# Designing a nanobody against a stress-response A/B barrel protein

The target is a bacterial stress-response A/B barrel domain-containing protein.

Target sequence: MLKHIVMWKLKEFAEGKTKAENALIMKESLERLVGIVPEIISLQVGINEKESDMAYDAVLISTFADAEALARYKVHPEHVKVSDYCKKIRESRTFVDFTE

Starting nanobody, numbered sequentially along its chain: QVQLVESGGGLVQPGGSLRLSCAASGFTFSEYEMNWVRQPPGKGLEWVSDIGSFGVFTTYADSVEGRFTIIRDNDKKMVYLQMTSLKTEDTAVYYCARGEYVYEGGKLRRVLTYEGQGTQVTVSS

Co-folded model of the target and the binder:
Amino acid sequence: MLKHIVMWKLKEFAEGKTKAENALIMKESLERLVGIVPEIISLQVGINEKESDMAYDAVLISTFADAEALARYKVHPEHVKVSDYCKKIRESRTFVDFTE
Amino acid sequence: QVQLVESGGGLVQPGGSLRLSCAASGFTFSEYEMNWVRQPPGKGLEWVSDIGSFGVFTTYADSVEGRFTIIRDNDKKMVYLQMTSLKTEDTAVYYCARGEYVYEGGKLRRVLTYEGQGTQVTVSS
Repeated sequence: MLKHIVMWKLKEFAEGKTKAENALIMKESLERLVGIVPEIISLQVGINEKESDMAYDAVLISTFADAEALARYKVHPEHVKVSDYCKKIRESRTFVDFTE
Repeated sequence: QVQLVESGGGLVQPGGSLRLSCAASGFTFSEYEMNWVRQPPGKGLEWVSDIGSFGVFTTYADSVEGRFTIIRDNDKKMVYLQMTSLKTEDTAVYYCARGEYVYEGGKLRRVLTYEGQGTQVTVSS
């Protein structure tokens, strides 16, 4: 199975909302895709609890059958809506994809 | 106690419009996603629409997209469903439902809570 791990640093203010508000919106919008996007085997968003210069603000931990399933997820219309929002609120994004 | 009270249903001709309301109480409304579901005559429940807790994201069933709009007012603890271009197929009892996520066996699953009596929408010539 393929693990898709993404981390974000978020802007302090974006889309008329604070970082804390945008983190909750991002978590909610990504997690609701589970009932919408059939390729998702599992998906969880965590919000960082301890401030540190090295800490990111949020993490996506997701599982797909393979790279082809991940590719279909990325282009799913409902994911594209969420991805477009994430681009507006993030300062930076990094990821690791691996097979377990 | 979670309470959800639906209203605004009625009899309307095809092509008409209605606005459904849902008054919520007994929980922290602004922390939950809200949904509309419906039960057509002689059929099971059919999901219609949802709206995120901040009102930023909405999703619709294919059968209603472009015709229905879900709206929330967190200050008034209200959810609305603005329905336009109504069809006979939209005839149903409409319920609002609170949405939440539950971890079950390490997987995230969505659960809807239904507490109201619903409001009848009848689309008939």

All structures and binding outcomes here are computed predictions, not measurements.

## 1. D50E and S53D

The binder's Asp50 forms a salt bridge with target Arg32, and its Ser53 hydrogen-bonds to target Glu28. Is there any binding benefit from D50E with S53D?

Prediction: None; the pair is a large liability. No reliable binding pose emerges. Asp53 probably repels target Glu28, though the longer Glu50 may also fit poorly.

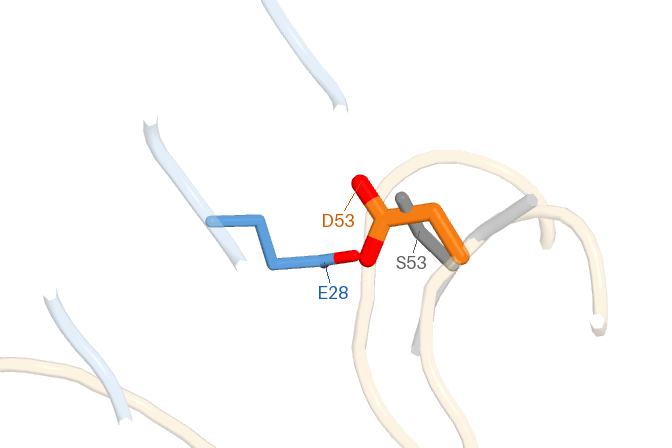
S53D laid onto the earlier pose beside target Glu28, with the old side chain gray, the new one orange and the target blue. Here and below, any dashes link polar atoms that lie close in one sampled model; the description keeps to bonds found in a majority of the models.

## 2. D50E and F57L

Binder Phe57 lies against target Ile25, Ser29, Lys81, Val82 and Tyr85. How does F57L, with D50E at the salt bridge, alter recognition?

Prediction: Recognition worsens greatly. The binder cannot be placed with confidence. Leucine may be too small for this broad helical patch, but Glu50 could also be responsible.

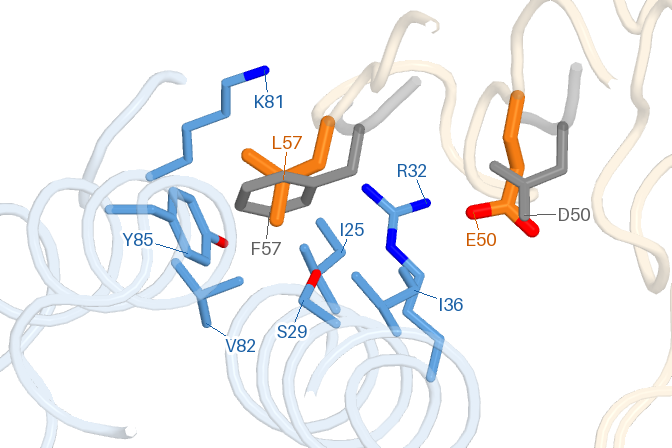
F57L and D50E with target residues including Ile25, Arg32 and Tyr85.

## 3. V56W and F57R

Binder Val56 rests on target Ile25, as does neighbouring Phe57. Do V56W and F57R tighten or loosen the modelled complex?

Prediction: They loosen it severely. No dependable arrangement remains, perhaps because arginine brings charge into a largely nonpolar patch while tryptophan crowds it.

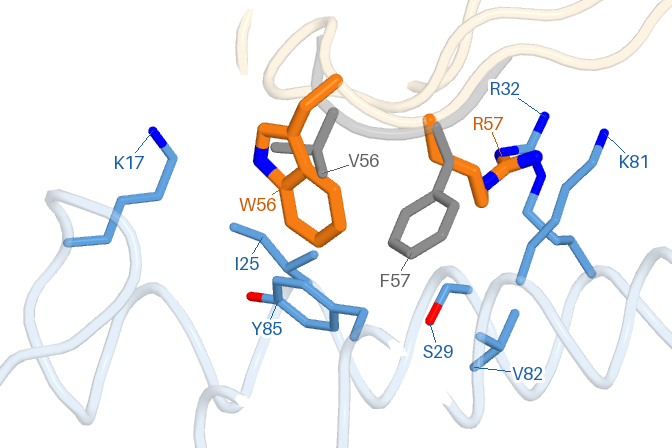
V56W and F57R laid onto the earlier pose, near target Ile25, Lys81 and Tyr85.

## 4. F54M and F57Y

Binder Phe54 covers target Glu21, Leu24 and Ile25, sharing the last with binder Phe57. Imagine changing only F54M and F57Y. How would affinity compare?

Prediction: Expected affinity is far lower. The pose becomes uncertain. Methionine gives up a flat ring and tyrosine adds a hydroxyl that may be hard to bury; either could matter.

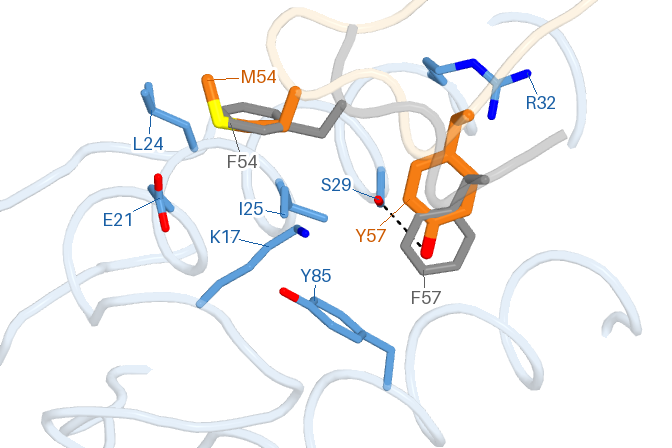
F54M and F57Y near target Leu24, Ile25 and Tyr85.

## 5. K107L and L108I

Binder Lys107 grazes target Ile41, and binder Leu108 leans on target Glu31. What would you anticipate from K107L with L108I?

Prediction: Essentially no change. Leu107 makes no lasting contact, while Ile108 keeps target Glu31 and adds Val34, apparently to little effect. The starting design remains the running best.

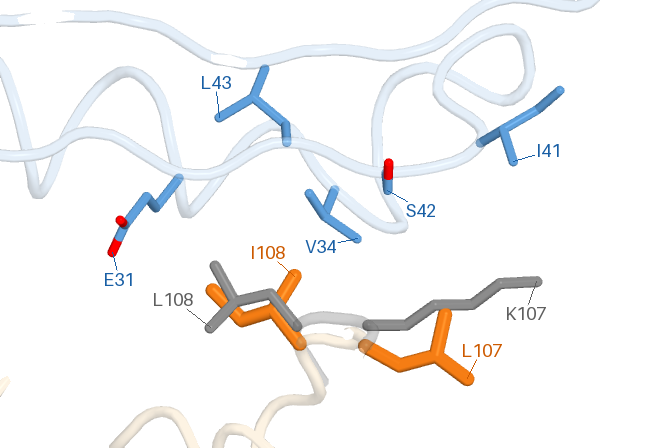
K107L and L108I with target Glu31, Val34 and Ile41.

## 6. G52E and K107Y

Binder Gly52 just brushes target Glu28 and Arg32, as binder Lys107 does target Ile41. Does binding gain anything from G52E with K107Y?

Prediction: No, it suffers badly. No convincing pose is found. Glutamate plausibly lacks room where glycine sat, and brings negative charge toward target Glu28.

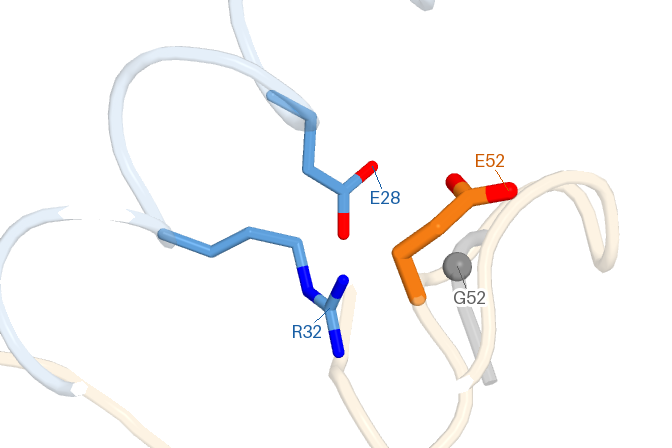
G52E beside target Glu28 and Arg32.

## 7. S53H and Y101D

Binder Ser53 hydrogen-bonds to target Glu28, while binder Tyr101 lies across target Glu31 and Arg32. What do S53H and Y101D do to recognition?

Prediction: Recognition becomes much worse. The binder's placement is unresolved. Histidine may be too bulky, and Asp101 swaps a ring for an acid near target Glu31.

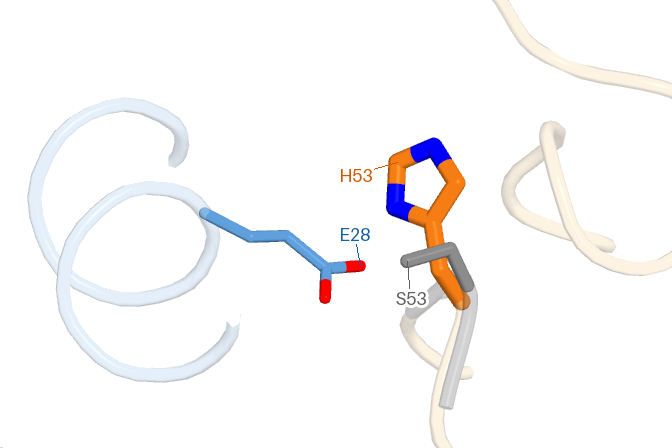
S53H beside target Glu28.

## 8. E33I and Y101F

Binder Glu33 forms a salt bridge with target Arg32 but presses against the like-charged Glu28. Does E33I, with Y101F over target Glu31 and Arg32, tighten or loosen the complex?

Prediction: The modelled complex tightens, and this variant becomes the running best. Ile33 packs against target Glu28 and Arg32, Phe101 keeps the tyrosine's contacts, and binder Thr59 gains a hydrogen bond to target Glu78. Relief of repulsion may outweigh the lost salt bridge, though neither replacement is tested alone.

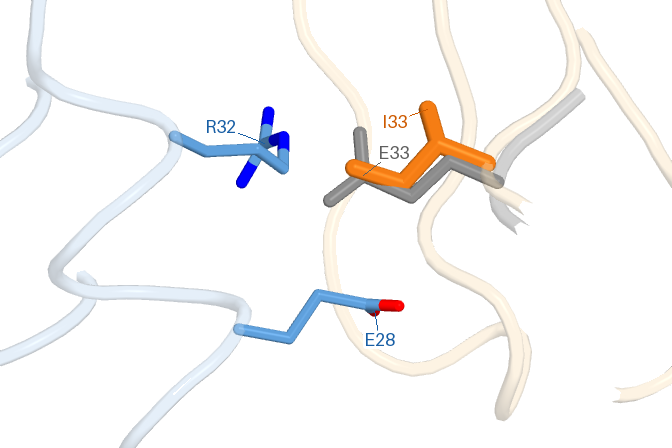
E33I with target Glu28 and Arg32.

## 9. Y32H and K107L

In the running best, neither Tyr32 nor Lys107 steadily touches the target. How would a version with Y32H and K107L compare?

Prediction: Expected affinity is comparable, and neither replacement is kept. His32 makes no steady contact and Leu107 only skims target Ile41 and Ser42, suggesting both positions are peripheral.

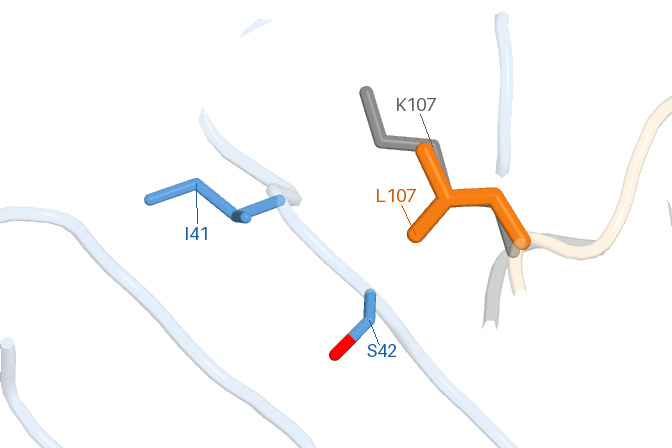
K107L near target Ile41 and Ser42.

## 10. D50N and F54W

Binder Asp50 still pairs with target Arg32, and binder Phe54 covers target Glu21, Leu24 and Ile25. What would you expect from D50N with F54W?

Prediction: A decline. Asn50 makes a hydrogen bond in place of the salt bridge, and Trp54 touches the same residues as before. The larger ring may fit less well, or the neutral amide may be a poorer partner.

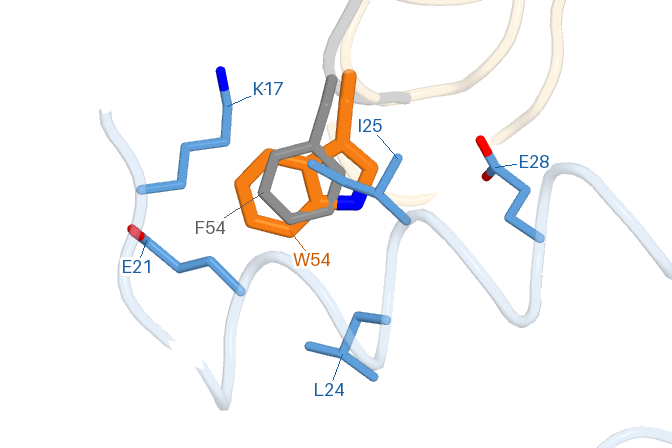
F54W with target Glu21, Leu24 and Ile25.

## 11. F54M and V56F

The binder's Phe54 and Val56 meet over target Ile25. Is there any benefit from F54M with V56F?

Prediction: None; they are a liability. Phe56 adds target Tyr85, but Met54 keeps only target Ile25, losing Glu21 and Leu24. That lost coverage probably outweighs the gain.

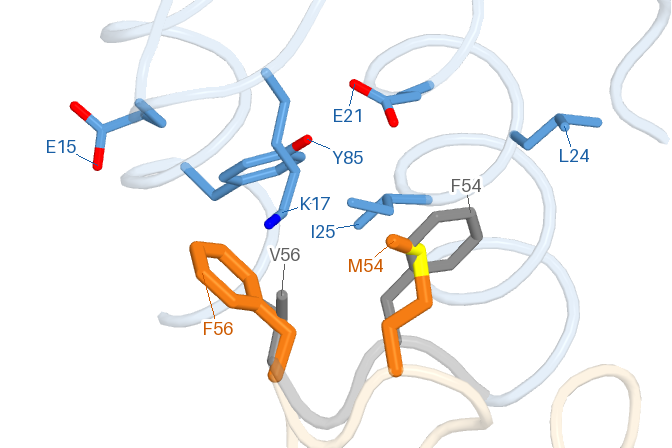
F54M and V56F with target Glu21, Leu24, Ile25 and Tyr85.

## 12. D50Y and T59L

Binder Asp50 holds its salt bridge, and binder Thr59 hydrogen-bonds to target Arg32 and Glu78. How do D50Y and T59L alter recognition?

Prediction: Recognition improves, and both join the running best. Tyr50 lies on target Arg32, and Leu59 on target Arg32, Ile36 and Glu78. That arginine also gains packing from binder Phe57 while losing it from Ile33. Arginine's long stem and flat head can pack against nonpolar groups, which may repay the lost polar bonds.

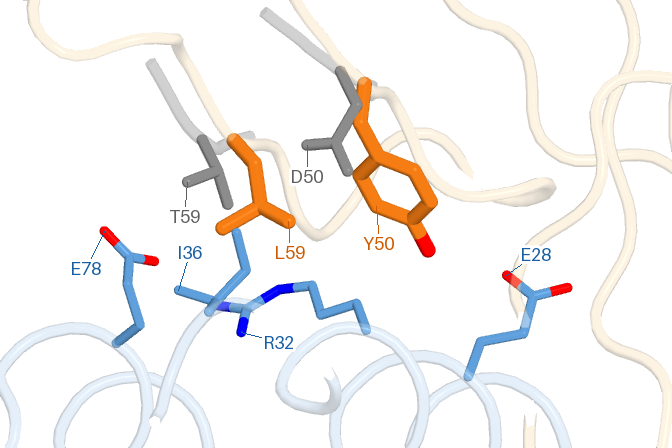
D50Y and T59L with target Glu28, Arg32, Ile36 and Glu78.

## 13. L59Y and F101W

Binder Leu59 touches target Arg32, Ile36 and Glu78, and binder Phe101 touches target Glu31 and Arg32. Do L59Y and F101W tighten or loosen the complex?

Prediction: The modelled complex loosens. Trp101 keeps its partners, but Tyr59 loses target Ile36, and binder Phe57 stops packing against target Arg32 and Lys81. The larger rings may disturb their neighbours.

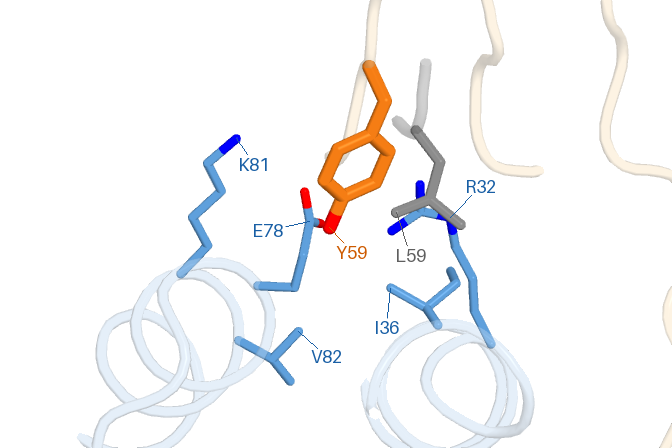
L59Y with target Arg32, Ile36, Glu78 and Lys81.

## 14. L59T and R110Y

Binder Arg110 has no steady target contact, whereas Leu59 reaches target Arg32, Ile36 and Glu78. Picture the running best with L59T and R110Y. How would affinity compare?

Prediction: Computed affinity is roughly unchanged, so the running best stands. Thr59 hydrogen-bonds to target Glu78 but loses the other contacts. Binder Tyr110 and Ile33 now pack against target Arg32, possibly compensating.

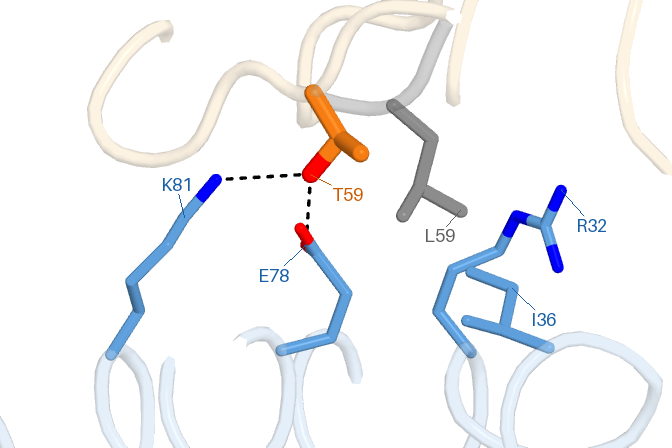
L59T with target Arg32, Ile36, Glu78 and Lys81.

## 15. T58S and L59T

Binder Thr58 lightly touches target Arg32 and Glu78, which binder Leu59 packs against. What would you anticipate from T58S with L59T?

Prediction: A steep decline. Ser58 grazes target Glu78 and Lys81, while Thr59 hydrogen-bonds to target Arg32 and touches Ile36. The arginine loses packing from binder positions 57 and 59, with no Tyr110 to compensate, though these contacts hardly explain so large a drop.

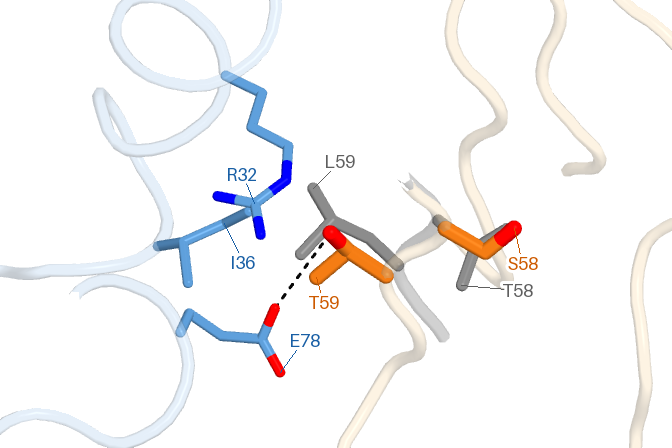
T58S and L59T with target Arg32, Ile36 and Glu78.

## 16. L59I and F101L

The binder's Leu59 and Phe101 both rest on target Arg32. Does binding benefit from L59I with F101L?

Prediction: No, they are a serious liability. Ile59 retains only target Arg32 and Leu101 only target Glu31, although binder Arg110 gains packing against that arginine. Both replacements remain hydrophobic, so shape appears to matter.

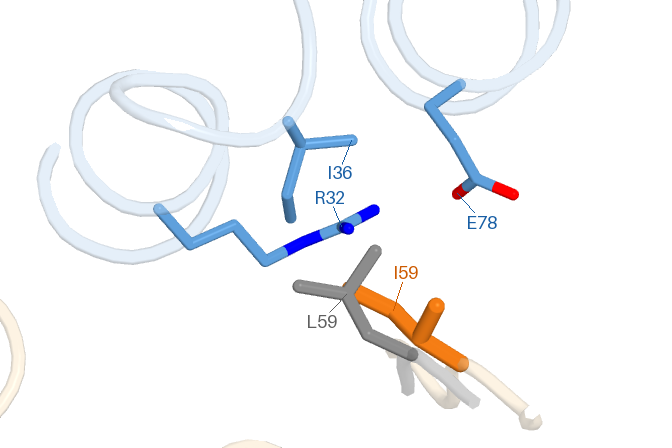
L59I with target Arg32, Ile36 and Glu78.

## 17. Y50F and F54A

Binder Tyr50 sits on target Arg32, and binder Phe54 now spans target Lys17, Glu21, Leu24 and Ile25. How do Y50F and F54A affect recognition?

Prediction: Recognition worsens sharply. No trustworthy pose remains. Alanine probably leaves that patch uncovered, though the missing hydroxyl at position 50 may contribute.

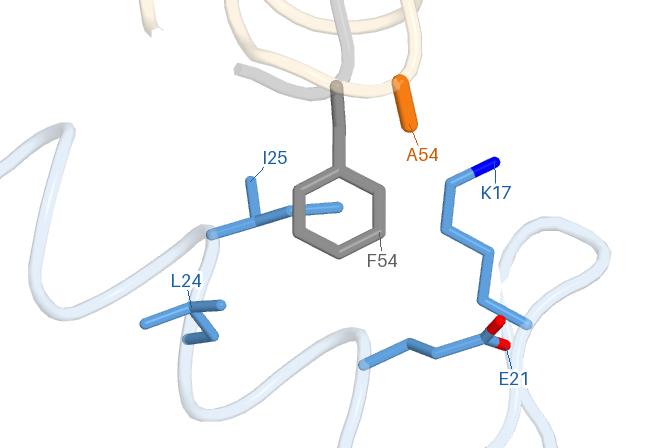
F54A with target Lys17, Glu21, Leu24 and Ile25.

## 18. F54K and Y103V

Binder Tyr103 meets a target strand, resting on Gln44 and hydrogen-bonding to the Val45 backbone. Does Y103V, with F54K over target Leu24 and Ile25, tighten or loosen the complex?

Prediction: The modelled complex loosens greatly. Its geometry is no longer reliable. Lysine likely suits the nonpolar patch poorly, and valine's side chain cannot supply the hydrogen bond.

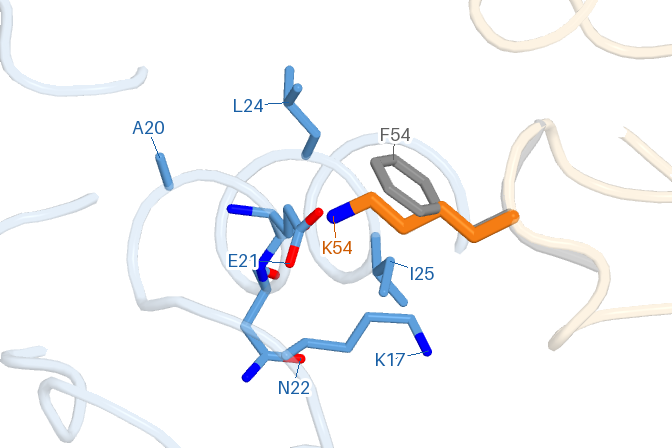
F54K laid onto the earlier pose, near target Lys17, Glu21, Leu24 and Ile25.

## What this target wants from a binder

The best design overall is variant 12, carrying E33I, D50Y, T59L and Y101F. Its predicted binding is far better than the starting design's, with moderate confidence in the modelled interface.

Final sequence: QVQLVESGGGLVQPGGSLRLSCAASGFTFSEYIMNWVRQPPGKGLEWVSYIGSFGVFTLYADSVEGRFTIIRDNDKKMVYLQMTSLKTEDTAVYYCARGEFVYEGGKLRRVLTYEGQGTQVTVSS

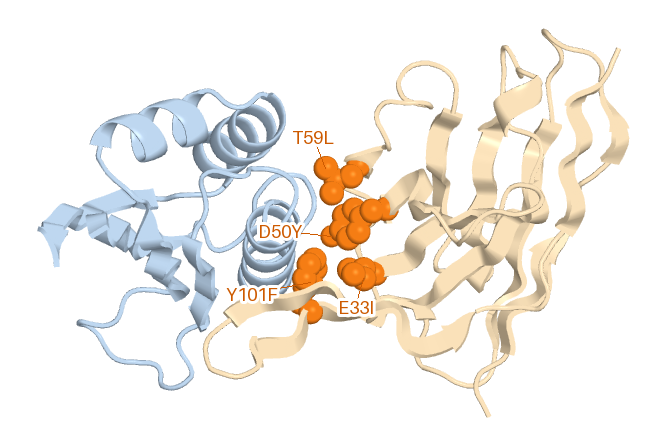
The final complex, with the target pale blue, the binder pale orange and side chains that differ from the start as orange spheres.

The predictions favor aromatic and nonpolar packing along the target's helices. Around target Arg32, they prefer binder Tyr50, Leu59 and Phe101, with Ile33 against neighbouring target Glu28, over the starting arrangement with its salt bridges.

They also favor keeping phenylalanine at binder positions 54 and 57, the first over target Leu24 and Ile25, the second reaching from target Ile25 to Val82 and Tyr85. Every variant that replaces either fares worse. The best design also retains the small Gly52, the Ser53 that hydrogen-bonds to target Glu28, the compact Val56, and Tyr103 against the target strand. Binder positions 32, 107 and 108 look more tolerant.

The predictions argue against acids near target Glu28 and Glu31, positive charges in place of binder Phe54 or Phe57, and extra bulk or altered branching at binder positions 59 and 101. Because the replacements all come in pairs, each preference at a single position remains an inference.